Student: The target is a LuxR-family transcriptional regulator from Spirosoma: MMQLPARLPVDGQYMTPRESEIVWLYAQGLSATQIAERLNVSSKTINRHCENIRARFGLRGYHALLQFALKIRPELEKWVNSPIKMGKLAY

The starting design is a 67-residue minibinder: SAREREIRFLEAQIRMLRRYLESGSREPIWAWLMLSSGIQFGILVGPERAEELLRRAEERLRELRAQ

Co-folded model of the target and the binder:
């Protein structure tokens, strides 16, 4: 199901919907395997997304990605506290 | 500038949210948040959350334009 809005006219860094789901789940303490299970995809797919996220944001290794996710978590909590609102329509 | 980028983001966000709410659809859509870092993060919102996001976006835009 295609639900993506028109792309924003503003240049800048952004996360794809899938990357956003993954970062949120890391911020909740899930491992890559648990994320793969939650999103019904392979671990290889999760690893690929994580590599893309790390490359885009200059993060080296799993610990840096986890710290990044935890740093932004407070800004996300009021919008994504419900599992139904996040990841309801996995792509 | 960061201020000008945020204004353009908010204008686009407001247009998209208004169009969604006017459509009458209850199917959730992907919307974007601009985090304090400037990163645009995707969230899935339905009409109720979209209304809340729209109100906040309009308020923030007014604040930025008043500077």
């Amino acid at each position: 199901m295609m639900q993506l809005p028109a792309r924003l006219p503003v240049d800048g860094q952004y996360m794809t919907p899938r990357e956003s789901e993954i970062v949120w789940l890391y911020a909740q303490g899930l491992s890559a395997t648990q994320i793969a299970e939650r999103l019904n995809v392979s671990s290889k797919t999760i690893n690929r997304h994580c590599e893309n996220i790390r490359a885009r944001f200059g993060l080296r290794g799993y610990h840096a990605l986890l710290q990044f996710a935890l740093k932004i978590r407070p800004e996300l909590e009021k919008w994504v506290n419900s599992p139904i609102k996040m990841g309801k329509l996995a792509y | 500038s960061a201020r000008e980028r945020e204004i353009r983001f908010l204008e686009a966000q407001i247009r998209m949210l208004r169009r969604y709410l006017e459509s009458g659809s209850r199917e959730p859509i992907w919307a974007w948040l601009m985090l304090s870092s400037g990163i645009q993060f995707g969230i899935l919102v339905g009409p109720e959350r979209a209304e809340e996001l729209l109100r906040r976006a309009e308020e923030r835009l007014r604040e930025l334009r008043a500077q």

Where do they meet?

Tutor: All structures and binding outcomes here are computed predictions, not laboratory measurements. The binder's second strand pairs with the backbone of target Gln13 and Met15, placing binder Phe41 among target Met15, Ser20, Val23, Ile72 and Leu76. Its first strand also meets the target, its first helix lies along the target loop from Pro5 to Val10, and its second helix faces target Trp79.

Student: Call the best design so far the template. How does p.Ile39Leu + p.Gly42Ala compare with it?

Tutor: This candidate is predicted to boost binding greatly and becomes the template. In the second strand, Leu39 keeps isoleucine's contacts with target Phe57 and Phe68 and also reaches Gln13 and Tyr14. Ala42 retains the backbone hydrogen bond to target Ser20 and adds contact with Pro17. Shifted branching and an extra methyl group may improve the fit, though neither edit can be credited separately.

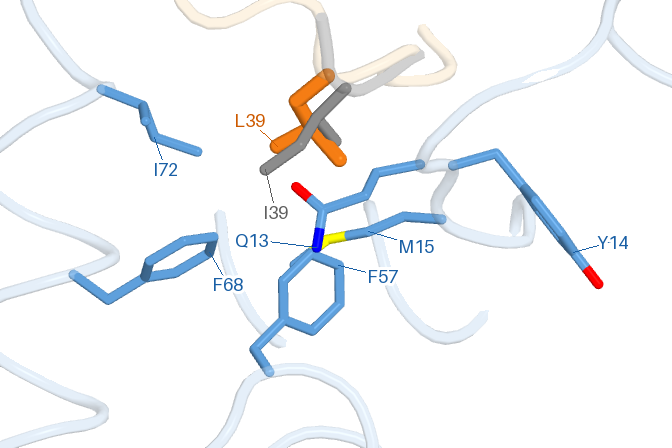
Binder p.Ile39Leu, old side chain gray and new orange, with target residues including Tyr14, Phe57 and Phe68 in blue. The close-ups each come from a single predicted structure, whose polar contacts are dashed; only those that persist from model to model count as bonds in the text.

Student: What about p.Phe41His?

Tutor: It is predicted to destabilize the complex severely. Phenylalanine sits in a largely nonpolar pocket that includes target Val23, Ile72 and Leu76, whereas histidine leaves no reliable bound arrangement. A smaller, polar ring probably pays too much to shed its water there.

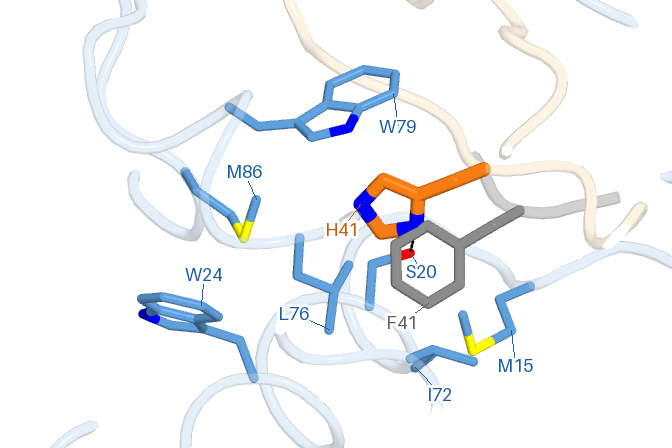
Binder p.Phe41His amid target Met15, Ser20, Ile72 and Leu76.

Student: And p.Leu33Phe + p.Gln40Trp?

Tutor: Together they are predicted to diminish binding sharply. First-strand position 33 touches target Trp79 either way. Trp40 keeps the strand pairing but loses glutamine's packing against target Pro9 and Val10 and its hydrogen bonds to the Val10 and Asp11 backbone. The binder also shifts. Losing that polar anchoring may matter, but so may the bulk of either ring.

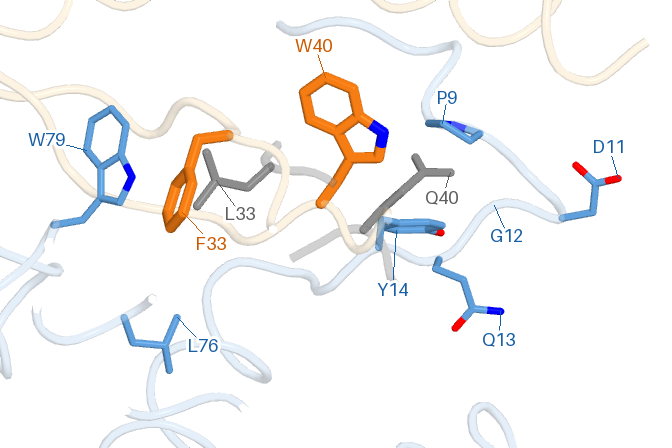
Binder p.Leu33Phe + p.Gln40Trp with target Pro9, Asp11, Tyr14 and Trp79.

Student: What does p.Arg56Tyr do?

Tutor: Tyrosine is predicted to stabilize the complex, and the template adopts it. Both side chains reach target Trp79 from the second helix, but an aromatic ring may fit the indole better. Elsewhere, binder Ala12 and Gln13 gain contact with target Leu8, while binder Trp32 loses a hydrogen bond to the target Met15 backbone.

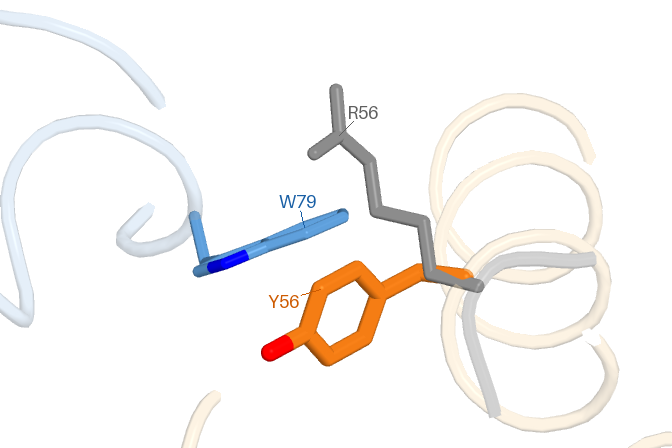
Binder p.Arg56Tyr beside target Trp79.

Student: How does p.Ile43Met fare?

Tutor: It is predicted to diminish binding drastically. Ile43, on the second strand, rests against target Trp79 and Val80; with methionine, the binder cannot be placed with confidence. Both are hydrophobic, so isoleucine's compact branching and preference for strands may be what counts.

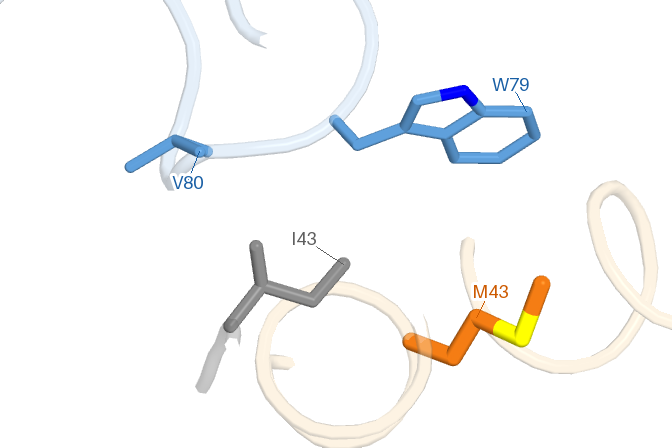
Binder p.Ile43Met, overlaid on the template's pose, with target Trp79 and Val80.

Student: And p.Gln40Met + p.Ile43Met?

Tutor: The pair is predicted to destabilize the complex greatly, leaving no dependable pose. Methionine cannot replace the hydrogen bond that Gln40's side chain donates to the target Asp11 backbone. However, p.Ile43Met is already very damaging alone, so the effect at 40 remains unknown.

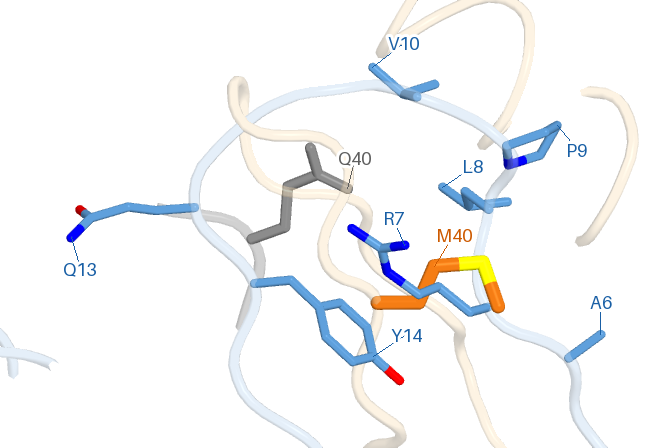
Binder p.Gln40Met, overlaid on the template's pose, near target Pro9, Val10, Gln13 and Tyr14.

Student: What happens with p.Leu53Ser?

Tutor: Serine is predicted to diminish binding substantially. This second-helix position loses its hold on target Trp79, as does binder Arg49. A small hydroxyl side chain probably cannot cover the indole as leucine does, and new contacts with target Leu4 and Pro5 apparently do not compensate.

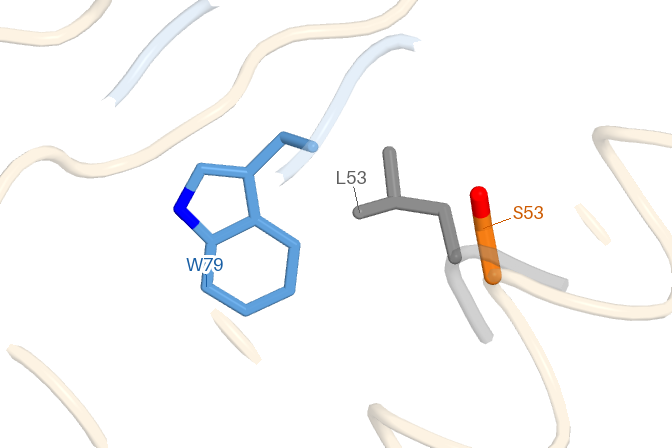
Binder p.Leu53Ser next to target Trp79.

Student: What about p.Leu35Ala?

Tutor: This edit is predicted to strongly destabilize the complex. From the first strand, Leu35 nestles against target Ile72, Glu75 and Leu76. The alanine candidate has no trustworthy placement, plausibly because a methyl group is too short to cover that helical surface.

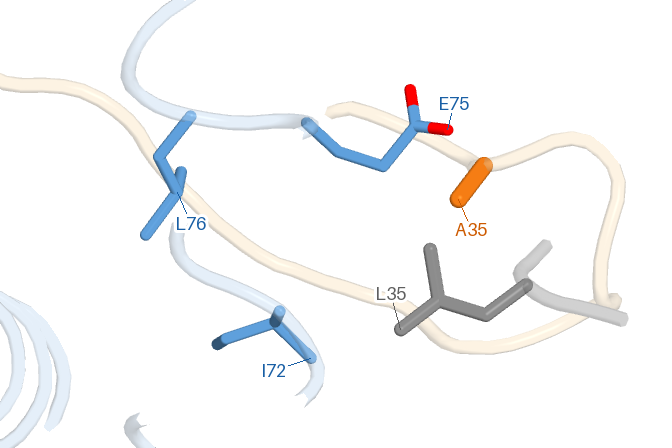
Binder p.Leu35Ala with target Ile72, Glu75 and Leu76.

Student: And p.Arg49Phe?

Tutor: It is predicted to diminish binding steeply. Arg49 lies against target Trp79 from the second helix, and with phenylalanine the pose becomes uncertain. Arginine's flexible reach and positive charge may suit this approach to the indole, even though a ring helps at binder position 56.

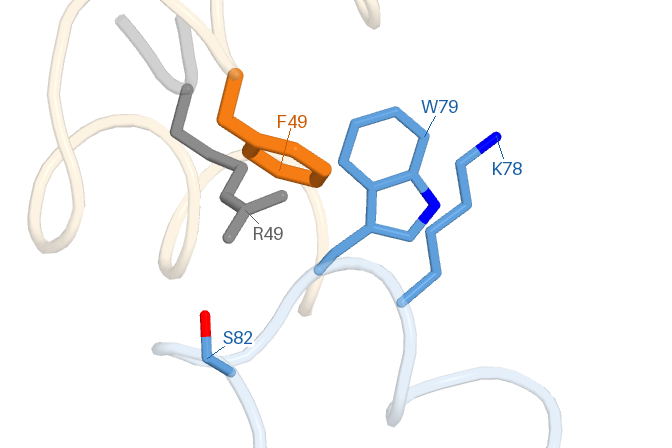
Binder p.Arg49Phe, overlaid on the template's pose, near target Lys78, Trp79 and Ser82.

Student: How does p.Leu44Arg compare?

Tutor: Arginine is predicted to boost binding and joins the template. Leu44, on the second strand, only grazes target Tyr91, and Arg44 has no consistent partner. Meanwhile, binder Arg5 gains contact with target Val10 and Asp11, including a hydrogen bond to the Asp11 backbone. The benefit may be indirect, since local contacts do not explain it.

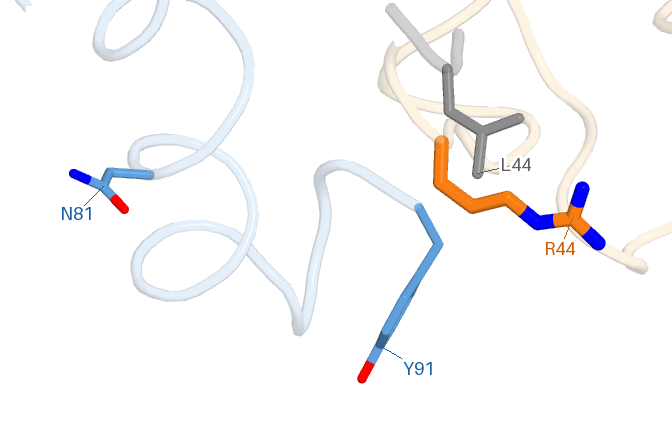
Binder p.Leu44Arg with target Asn81 and Tyr91.

Student: What comes of p.Ala42Phe?

Tutor: The candidate is predicted to destabilize the complex. Phenylalanine keeps alanine's contacts and adds target Pro5, Leu8, Met15 and Thr16, but binder Arg5 and Arg8 lose their salt bridges to target Asp11. The ring may nudge the target loop out of place, so more local packing need not mean a better interface.

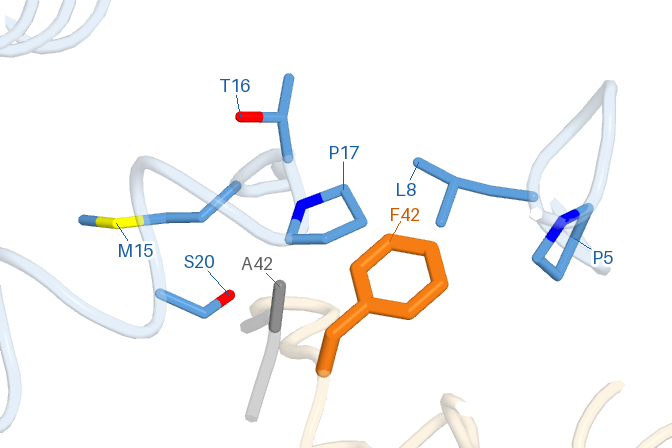
Binder p.Ala42Phe among target Pro5, Leu8, Met15 and Pro17.

Student: And p.Arg15Asn?

Tutor: That is predicted to diminish binding. From the first helix, Arg15 touches target Pro5 and hydrogen-bonds to the Ala6 backbone. Asparagine makes no lasting contact, probably because it is too short, and the salt bridge from binder Arg5 to target Asp11 also disappears.

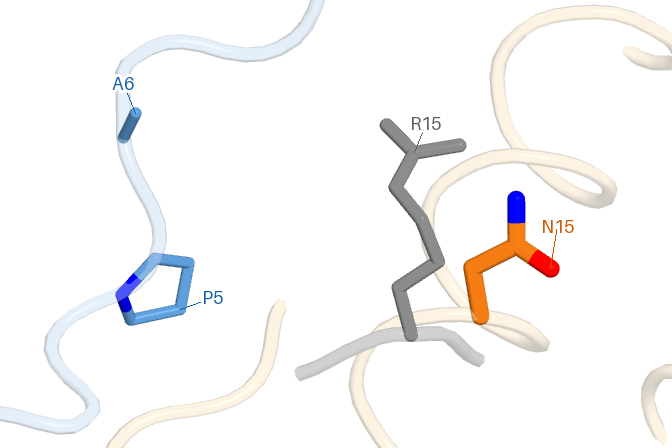
Binder p.Arg15Asn beside target Pro5 and Ala6.

Student: What about p.Arg5Glu + p.Arg49Val?

Tutor: These edits are predicted to destabilize the complex. Glu5 merely brushes target Val10 and Asp11, without arginine's salt bridge or hydrogen bond. Val49 loses the hydrogen bond to the target Trp79 backbone and only skims Trp79 and Met86. Charge repulsion at 5 and lost reach at 49 are both plausible, but cannot be separated.

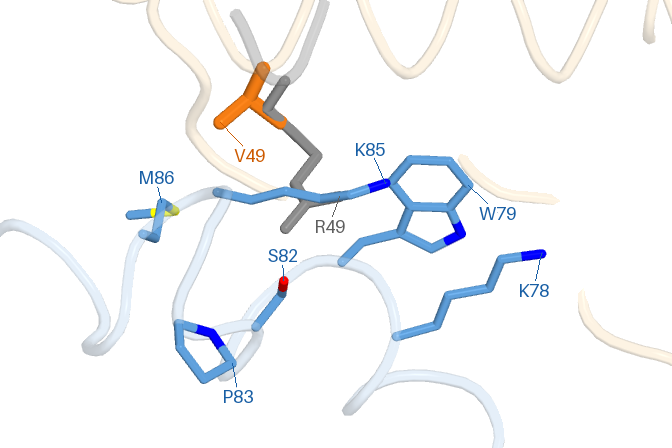
Binder p.Arg49Val near target Lys78, Trp79 and Met86.

Student: What does p.Arg26Asp do?

Tutor: It is predicted to leave binding essentially unchanged, and the template keeps arginine. Neither side chain engages the target consistently from this binder loop, which may be why reversing the charge is tolerated.

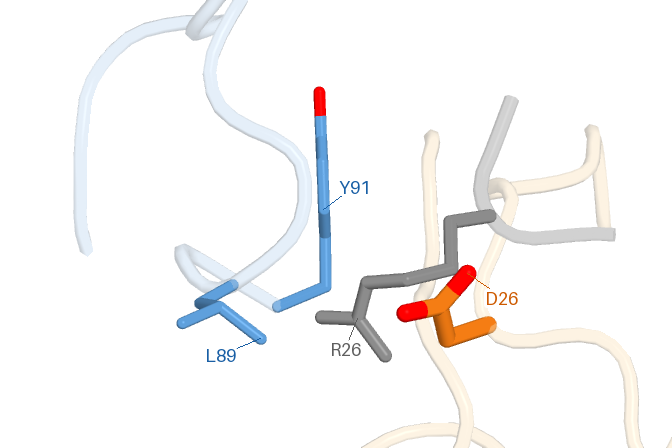
Binder p.Arg26Asp with target Leu89 and Tyr91.

Student: And p.Arg26Lys?

Tutor: Lysine is predicted to diminish binding. It too lacks a regular target partner, yet binder Arg5 and Arg8 lose their salt bridges to target Asp11. Given that aspartate is tolerated, neither charge nor local contact offers a clear explanation.

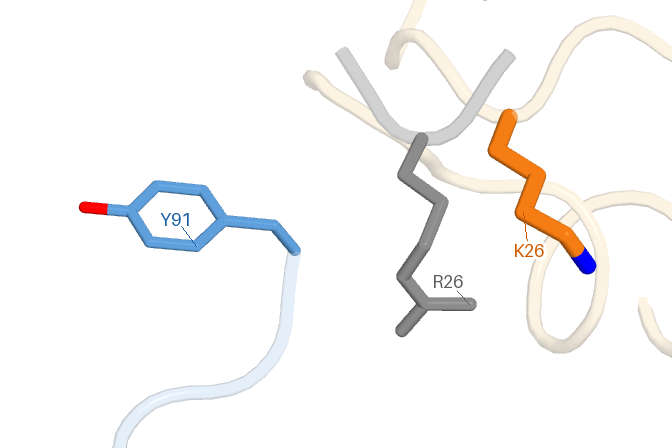
Binder p.Arg26Lys with target Tyr91.

Student: How does p.Phe9Trp fare?

Tutor: It is predicted to destabilize the complex severely. Phe9, in the first helix, lies against target Leu8 and Val10. Tryptophan instead meets target Arg7 and Leu8 and hydrogen-bonds to the Ala6 backbone. The binder moves, gaining contacts near the target's N-terminus while its Arg5 and Arg8 lose bonds to target Asp11. The larger ring probably cannot fit the original arrangement.

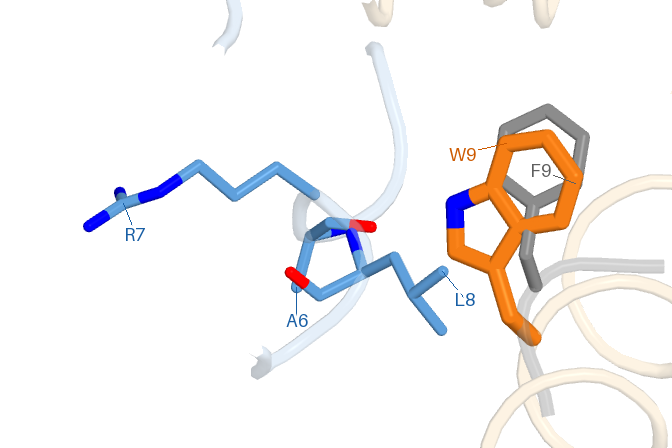
Binder p.Phe9Trp, with the old binder overlaid on the new pose, beside target Ala6, Arg7 and Leu8.

Student: What about p.Gln13Phe?

Tutor: This candidate is predicted to diminish binding greatly. Binder Gln13 touches target Leu8 from the first helix, whereas phenylalanine meets target Trp79 in an altered pose, and binder Arg5 lets go of target Asp11. The ring may favor a competing arrangement at the expense of the loop contacts.

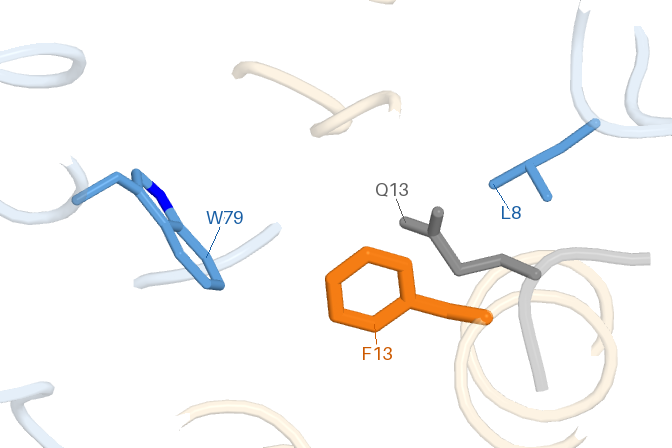
Binder p.Gln13Phe with target Leu8 and Trp79.

Student: Which design comes out best?

Tutor: The template carrying p.Ile39Leu + p.Gly42Ala + p.Leu44Arg + p.Arg56Tyr has a confidently modelled interface, and these edits together are predicted to boost binding greatly over the start. Its sequence is: SAREREIRFLEAQIRMLRRYLESGSREPIWAWLMLSSGLQFAIRVGPERAEELLRYAEERLRELRAQ

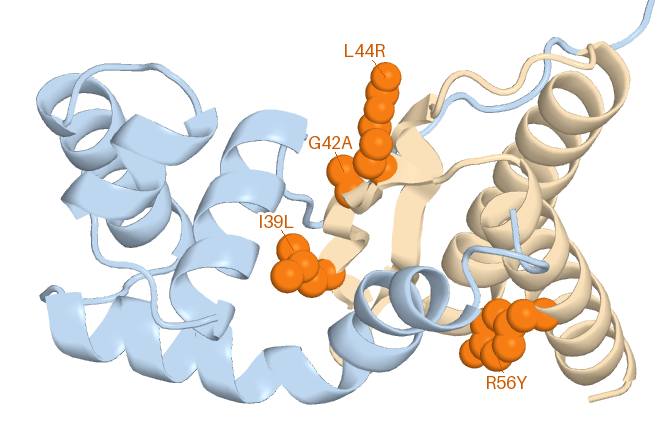
The whole final complex, target pale blue and binder pale orange, with side chains that differ from the start as orange spheres.

Student: So what does this target want from a binder?

Tutor: The predictions favor a paired strand surrounded by closely fitted hydrophobic side chains: binder Phe41 in the nonpolar pocket, Leu35 against target Ile72 and Leu76, and branched Ile43 against target Val80. Binder Leu39 and small Ala42 are favored as a pair. Around target Trp79, they prefer a mixture of binder side chains: cationic Arg49, aliphatic Leu53 and aromatic Tyr56.

Along the target loop, the favored design sets binder Phe9 and Gln13 against target Leu8, uses binder Arg15 and Gln40 to donate hydrogen bonds to the backbone, and pairs binder Arg5 and Arg8 with target Asp11. Binder Arg44 is preferred too, for unclear reasons.

On the binder, the predictions argue against histidine at 41, shorter side chains at 15, 35 and 53, methionine at 43, tryptophan at 9, and phenylalanine at 13, 42 or 49. They also caution against gaining new contacts while giving up those to target Asp11.